An ANTAR domain-containing protein from Actinoplanes presents a binder with a mixed chemical problem. Its surface sets aromatic and aliphatic side chains among charged groups and exposed backbone, so a partner must cover the greasy parts without stranding the polar ones. Here the partner is a 116-residue nanobody. All structures and effects on binding come from computation, not measurement.

Target sequence: MREMTAEKAATEIRQAYGTWKTQGGEGWMRTVEIFRRADLSLDEAAAGVRHLLRTEPTFTAAHDPARLEQTEDDRACQIPLGRDTVGLVVWG

Starting nanobody: EVQLVESGGGLVQAGGSLRLSCAASGSISSINSMGWYRQAPGKQRVVVASINSAGVKNYSNSVKGRFTISRDNAKNTVYLQMNSLKPEDTAVYYCWLLDSDLDLYWGQGTQVTVSS

Predicted complex (target, then binder):
């Protein structure tokens, strides 16, 4: 069993966002970009997002209102929070 | 549960301004963040702006510099001041809310129409 804490997952997500920004990303990042850049399970990503929402005042997560019906990968990358999912993250 | 009611939409000429309001009511925990998304005719819905409990604001590039989000914590209300409106801003604008239990809520939307 690998040792992935919420804090380590949060660090991976922050690093993924930073990389995405240097590659030309603007605005809200789709959560699929996290999984393209970090080796996280969905549960690990959810724990990381919850950690960031608690600890990082400039971090925001939002539901992705754009319905992506093209692939299972798109659906699999919506991160569960509470009774729903988030699909967008941003640092302000 | 939580209900969100948007208001302030309408018809305006290009270059004009509108102010949208969204009031949250019901059994509300502390609010983590509130914001707006919009859906233009024939387009998918996209996020426009957000504001969190620390007052940190984020905007899409298409509205940055023209729109300002704000909130009144005492009233559980978020506002979107929309200046220098363009026809491409024509859309249904939806308010959203993420509470401290990380549950998400959305309103029914308010129509904004910007004529050229």

Residues are numbered sequentially along each chain, without an antibody numbering scheme. Each mutant is built on and compared with the template, the best design so far. All edits are in the binder, and target residues are marked as such.

The first mutant combines p.Ser33Asn in CDR1 with p.Tyr59Trp in CDR2. Ser33 grazes target Thr60 and Ala61, and Tyr59 grazes target Trp28. The predicted consequence is weakened binding. The complex cannot be modelled with confidence, so neither edit can be singled out, and the template stands.

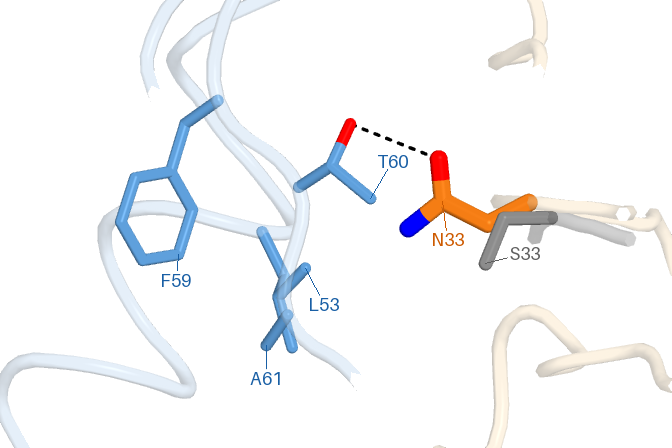
Edit p.Ser33Asn near target Leu53, Phe59, Thr60 and Ala61, with the old side chain gray, the new one orange and the target's residues blue. Here and below, any dashes link polar atoms that lie close in one sampled model; the text counts only contacts that most of the models share.

Next, p.Tyr59Leu is paired with p.Leu104Phe in CDR3, where Leu104 rests against target Asp84. The pair appears beneficial to predicted binding, and both edits enter the template. Leu59 makes no lasting contact, whereas Phe104 spreads across target Ala62, His63, Asp84 and Val86. The broad ring probably covers surface that leucine cannot reach, although the two edits are not tested separately.

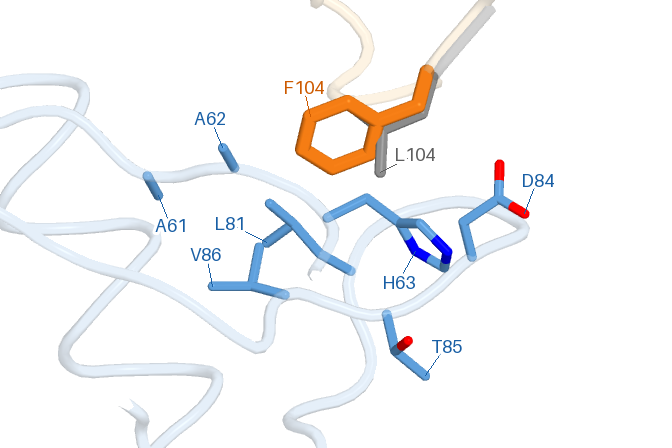
Edit p.Leu104Phe among target Ala62, His63, Asp84 and Val86.

The edit p.Ser100Val changes a CDR3 residue with no persistent target contact. This variant is annotated as affinity-preserving in the model, and the template is unchanged. Valine also stays clear of the target, and a backbone hydrogen bond gained between binder Arg45 and target Ala66 brings no evident benefit. Added hydrophobicity presumably needs something to cover.

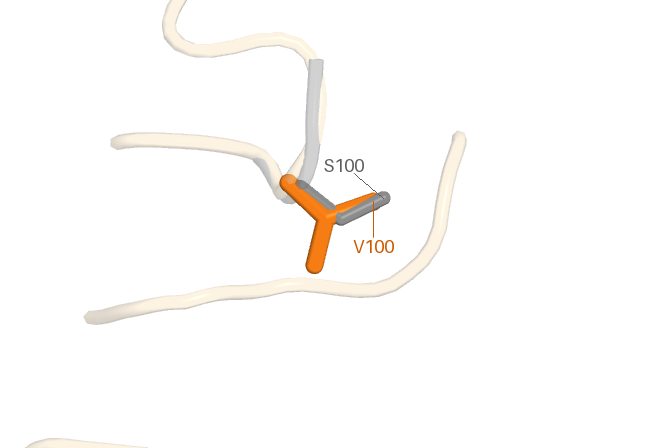
Edit p.Ser100Val, with no target residue near enough to draw.

In CDR3, p.Asp103Glu comes with the reversion p.Phe104Leu. Asp103 lies against target Arg83, forming a salt bridge and a hydrogen bond to its backbone, while Phe104 covers its new patch. Should the binder carry both edits, its affinity is expected to fall. Glu103 retains both polar links, but Leu104 touches only target Asp84. Loss of the ring is therefore the likelier cause, and the template keeps its residues.

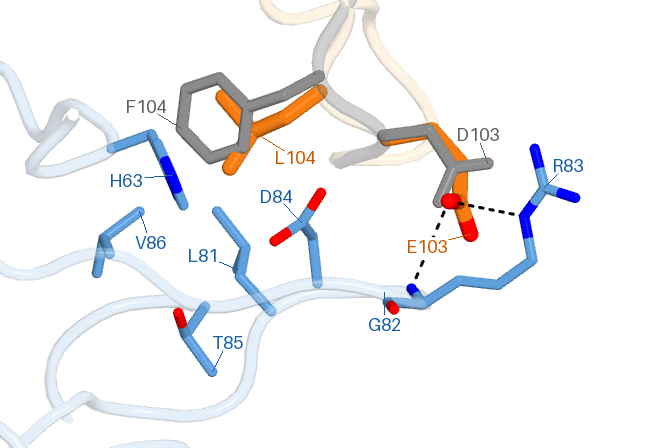
Edits p.Asp103Glu and p.Phe104Leu beside target His63, Arg83, Asp84 and Val86.

On its own, p.Asp103Gln removes the charge that pairs with target Arg83. The computed consequence is preserved binding, and Asp103 stays. Glutamine still leans on the arginine but forms neither the salt bridge nor the backbone hydrogen bond. These links seem dispensable here, perhaps because water competes for them and offsets much of their value.

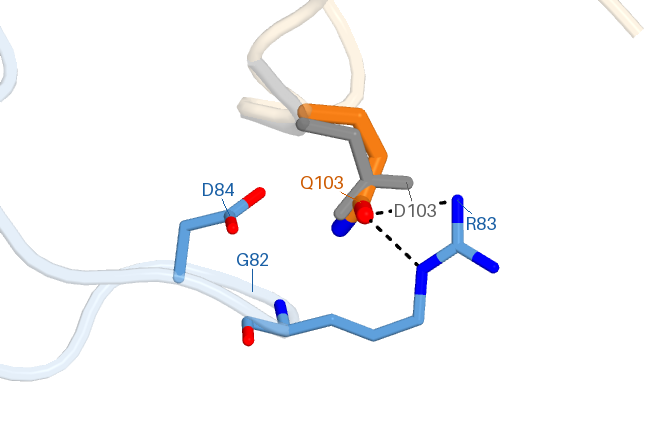
Edit p.Asp103Gln beside target Gly82, Arg83 and Asp84.

In CDR2, p.Ser50Arg replaces a small residue that sits against target Trp28. It appears strongly detrimental to predicted binding and is dropped. Arginine keeps that contact, reaches target Thr60 and hydrogen-bonds to the backbone of target Thr58. Elsewhere, however, binder Gln44, Asn61 and Trp96 lose their contacts with target Glu69, Glu26 and Ala62, respectively. The long side chain may wedge the partners out of alignment.

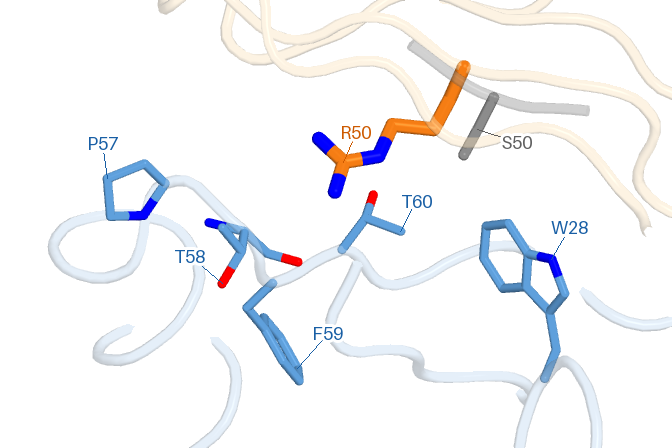
Edit p.Ser50Arg near target Trp28, Thr58 and Thr60.

Another mutant joins p.Ser50Tyr, again facing target Trp28, to p.Leu102Phe in CDR3, where leucine contacts target Arg50 and Leu81. The model annotates this variant as affinity-lowering, so it is set aside. Tyr50 adds target Thr60 and Val90, hydrogen-bonding to the threonine, and Phe102 adds target Leu53 and Arg54. Yet binder Val47, Asn58 and Asn61 each lose a contact, suggesting that local gains come at the expense of the wider fit.

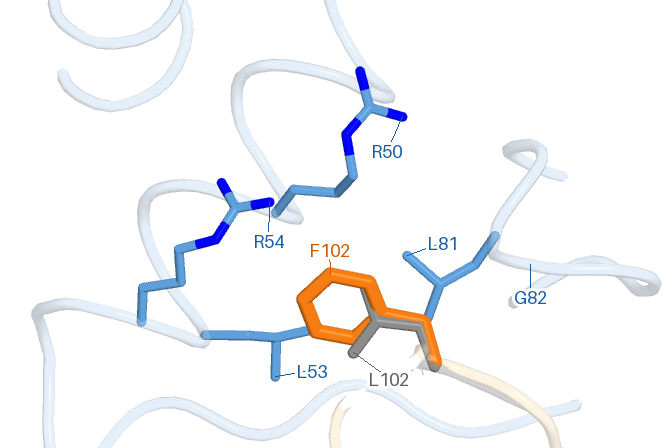
Edit p.Leu102Phe among target Arg50, Leu53, Arg54 and Leu81.

Taken alone, p.Ser50Tyr isolates the change opposite target Trp28. Should the binder carry it, its computed affinity will fall, so Ser50 remains. The ring touches target Trp28, Thr60 and Val90, but binder Asn61 again lets go of target Glu26, and Asp103 and Phe104 each lose some packing. Together with the arginine result, this suggests little room at position 50. It also means that Phe102 need not be responsible for the previous decline.

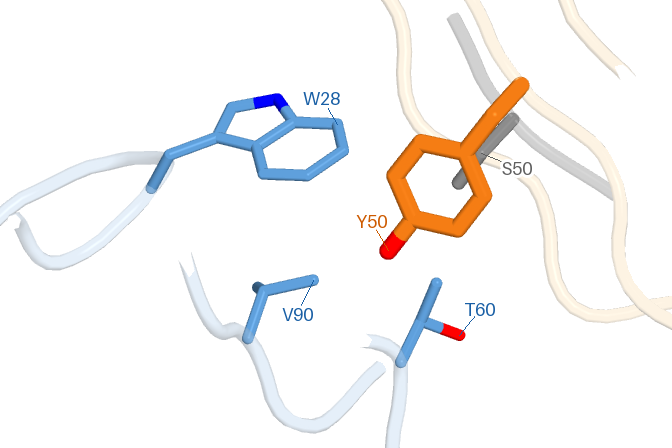
Edit p.Ser50Tyr near target Trp28, Thr60 and Val90.

The edit p.Leu102Val shortens the side chain lying against target Arg50 and Leu81. The modelled consequence is weakened binding, and leucine is retained. Valine keeps target Leu81 and touches target Leu53, but no longer reaches target Arg50. Leucine's extra length probably lets it span this stretch better.

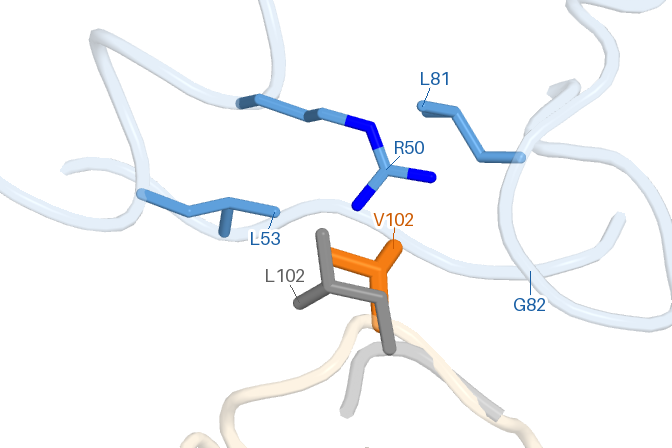
Edit p.Leu102Val among target Arg50, Leu53 and Leu81.

The edits p.Ser33Phe and p.Asn58Val arrive together. Ser33 only brushes target Thr60 and Ala61, while Asn58 in CDR2 lies against target Trp28 and Val90. The combination appears highly detrimental in the prediction and is discarded. Phe33 presses more fully on the same residues, and Val58 keeps asparagine's partners. These contacts do not explain the drop, and either edit could be responsible.

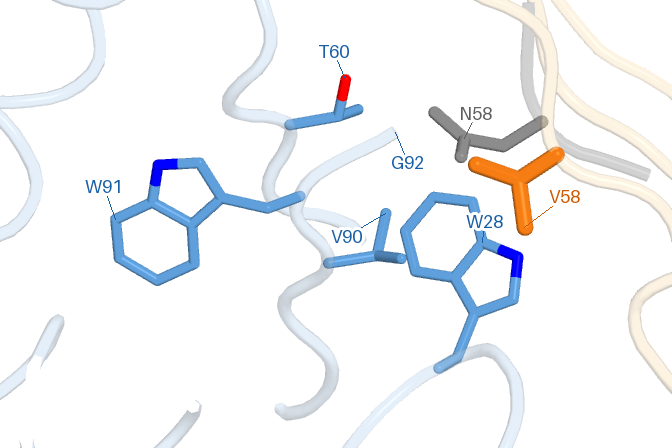
Edit p.Asn58Val near target Trp28 and Val90.

With p.Ala54Leu, a CDR2 methyl group touching target Pro57 becomes a branched chain. The variant is annotated as sharply lowering predicted affinity, and alanine stays. Leucine still touches only that proline, so the contacts offer no explanation. Crowding is a possibility, since the added bulk finds no new partner.

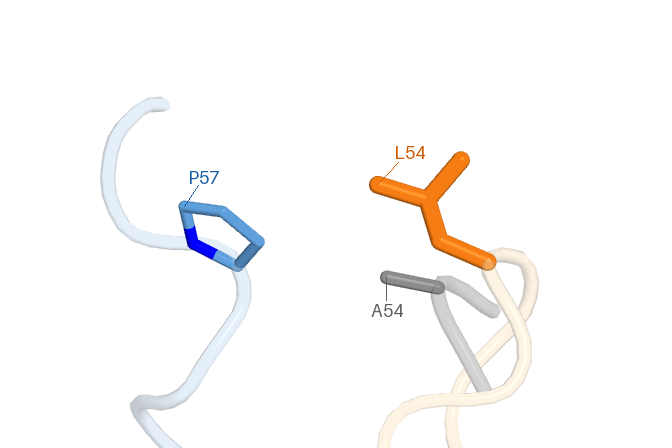
Edit p.Ala54Leu beside target Pro57.

The next mutant carries p.Asn32Val in CDR1, where asparagine skims target Leu53, and p.Phe104Tyr, which adds a hydroxyl to the ring covering target Ala62, His63, Asp84 and Val86. With both edits, affinity is expected to fall, and neither is kept. Val32 remains marginal. Tyr104 hydrogen-bonds to the backbone of target Ala61, Ala62 and His63, but packs only against Ala62 and Val86, while binder Tyr37 and Trp106 lose contacts with target His63. The new bonds may displace useful interactions, though Val32 could also contribute.

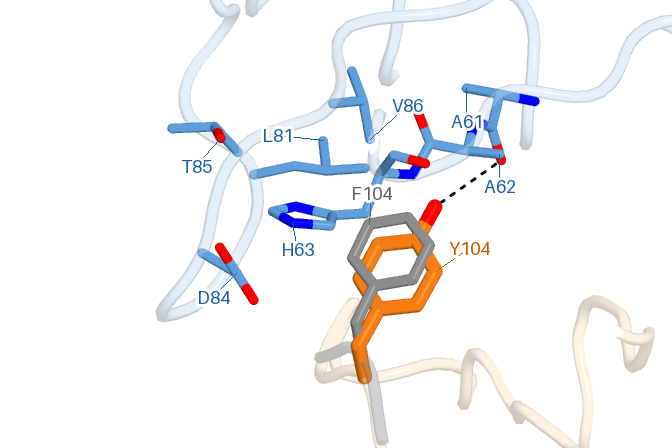
Edit p.Phe104Tyr near target Ala61, Ala62, His63 and Val86.

In CDR2, p.Val56Tyr enlarges a residue resting on target Thr58 and Gly92. The predicted consequence is weakened binding, leaving the template as it is. Tyrosine has the same partners as valine, so the contacts alone do not account for the loss. A compact side chain may simply fit better.

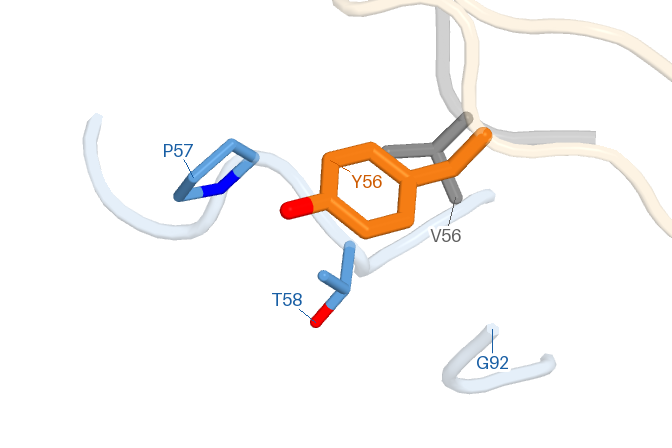
Edit p.Val56Tyr near target Pro57, Thr58 and Gly92.

Now p.Asn32Lys, at the fringe near target Leu53, accompanies p.Phe104Val, which removes the ring from the patch around target Ala62 and Val86. The pair appears detrimental to modelled binding and is not adopted. Lys32 meets target Leu53 and hydrogen-bonds to its backbone, but Val104 scarcely reaches target Asp84. Binder Gln44 also loses target Leu68, and Asp103 its bond to the backbone of target Arg83. The uncovered patch plausibly outweighs anything lysine adds.

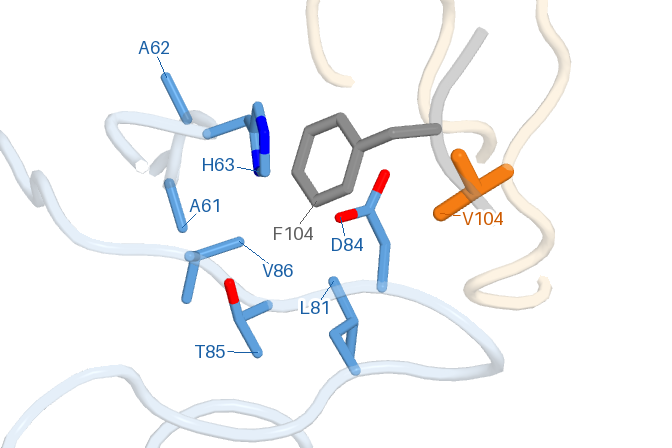
Edit p.Phe104Val near target Ala62, His63, Asp84 and Val86.

Two polar contacts change with p.Asn52Leu and p.Asp103Tyr. Asn52 in CDR2 hydrogen-bonds to the backbone of target Pro57, and Asp103 pairs with target Arg83. This variant is annotated as greatly lowering computed affinity and is rejected. No reliable pose emerges. Leucine's side chain cannot replace asparagine's hydrogen bond, which makes it a suspect given that position 103 tolerates glutamine, but tyrosine's bulk could matter too.

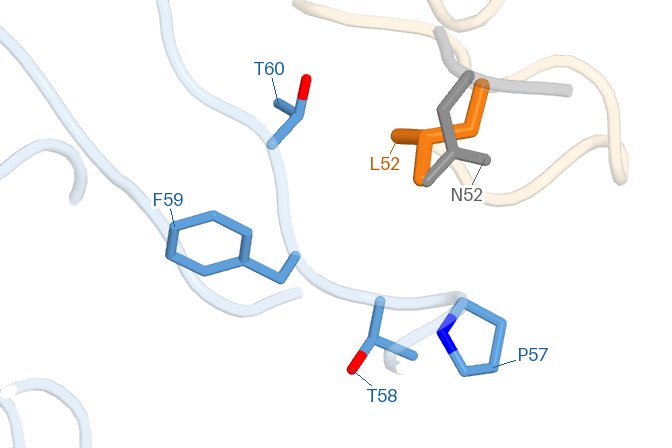
Edit p.Asn52Leu near target Pro57, Thr58, Phe59 and Thr60.

Within CDR3, p.Phe104Val returns alongside p.Tyr105Arg. Phe104 covers the patch around target Ala62, and Tyr105 hydrogen-bonds to target Arg83. Should the binder carry both, its predicted affinity will fall steeply, so the template stands. The placement of the binder becomes uncertain, leaving no contacts to interpret. Repulsion between the two arginines may compound the loss of the ring.

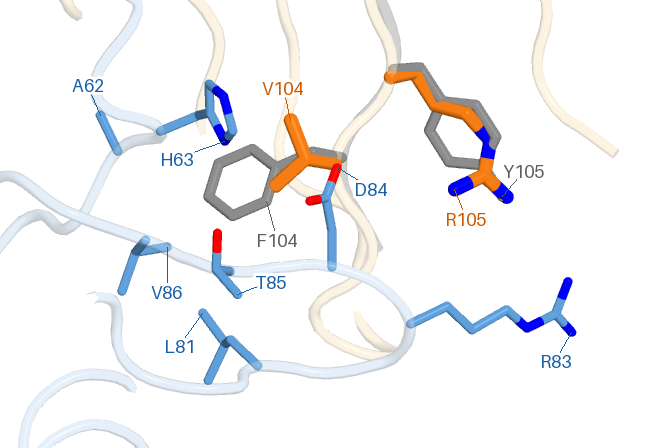
Edits p.Phe104Val and p.Tyr105Arg near target Ala62, Arg83, Asp84 and Val86.

The single edit p.Tyr105Asp puts an acid in place of the tyrosine that hydrogen-bonds to target Arg83. The computed consequence is strengthened binding, and Asp105 joins the template. It forms a salt bridge with that arginine, and the backbone bond between binder Arg45 and target Ala66 appears too. Since that bond also turns up in mutants that do not improve, charge complementarity is the likelier explanation.

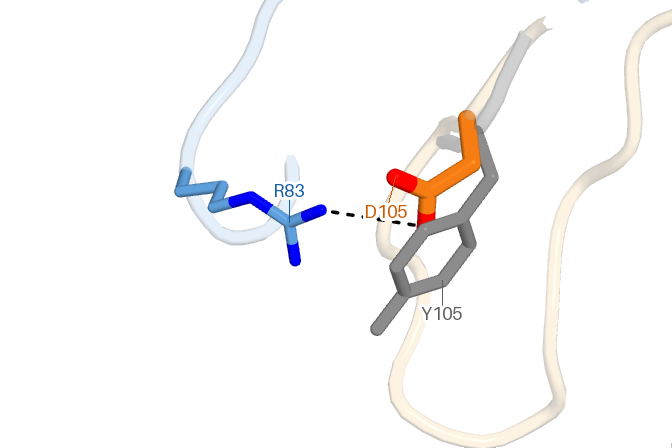
Edit p.Tyr105Asp beside target Arg83.

The pair p.Ser33Thr and p.Val56Thr alters a serine that grazes target Ala61 and a valine resting on target Thr58 and Gly92. It appears beneficial to predicted binding, and both edits are carried forward. Thr33 only brushes target Thr60. Thr56 keeps valine's contacts and adds a hydrogen bond to the backbone of target Pro57, against which binder Ala54 also settles. Threonine offers a hydroxyl on a valine-like shape, which probably explains the gain, although a contribution from Thr33 cannot be excluded.

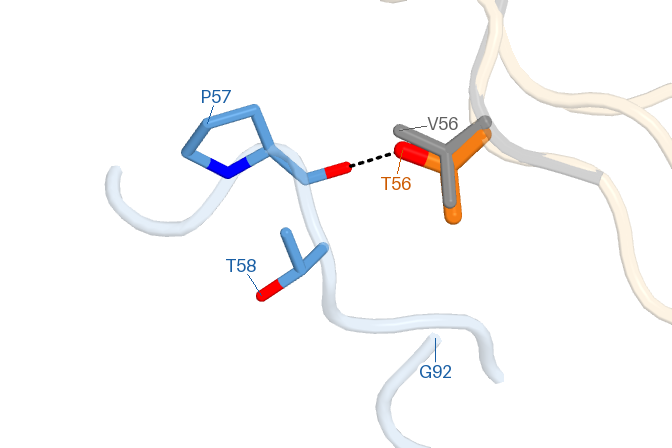
Edit p.Val56Thr near target Pro57, Thr58 and Gly92.

This last template is the best design overall, carrying p.Ser33Thr, p.Val56Thr, p.Tyr59Leu, p.Leu104Phe and p.Tyr105Asp. It is predicted to bind far better than the starting nanobody, with a confidently modelled interface.

Final sequence: EVQLVESGGGLVQAGGSLRLSCAASGSISSINTMGWYRQAPGKQRVVVASINSAGTKNLSNSVKGRFTISRDNAKNTVYLQMNSLKPEDTAVYYCWLLDSDLDFDWGQGTQVTVSS

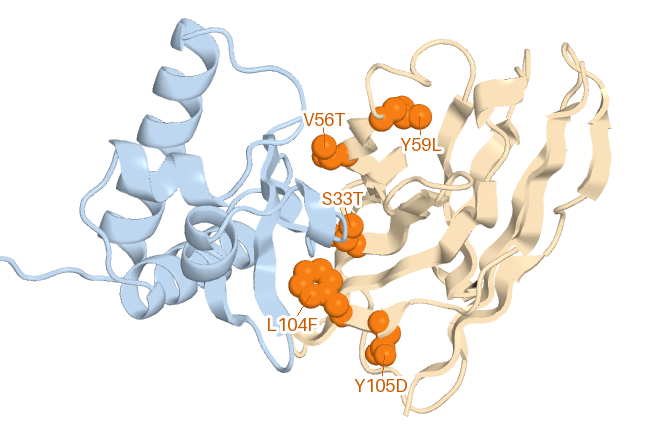
The whole final complex, with the target pale blue, the binder pale orange and side chains that differ from the start as orange spheres.

For this target, the predictions favor a CDR3 that combines nonpolar coverage with negative charge. Phenylalanine at binder position 104 covers target Ala62, His63, Leu81, Asp84 and Val86, and every mutant replacing it fares worse, though always alongside another edit. Leucine at 102 spans target Arg50 and Leu81. Aspartate at 105 pairs with target Arg83, while 103 accepts aspartate or glutamine.

In CDR2, the predictions favor compact residues: Ser50 against target Trp28, Ala54 against target Pro57, and Asn52 and Thr56 offering hydrogen bonds to that proline's backbone. Binder Asn58 rests on target Trp28 and Val90. The framework also carries the interface, with Tyr37, Gln44 and Arg45 along the target stretch from His63 to Glu69, and Val47 on target Trp28 and Leu88, although none of these is varied.

The same predictions argue against bulk at binder positions 50, 54 and 56, against shortening 102 and, less certainly, against losing the ring at 104 or placing a positive charge at 105. New contacts look most useful when they leave the existing fit intact.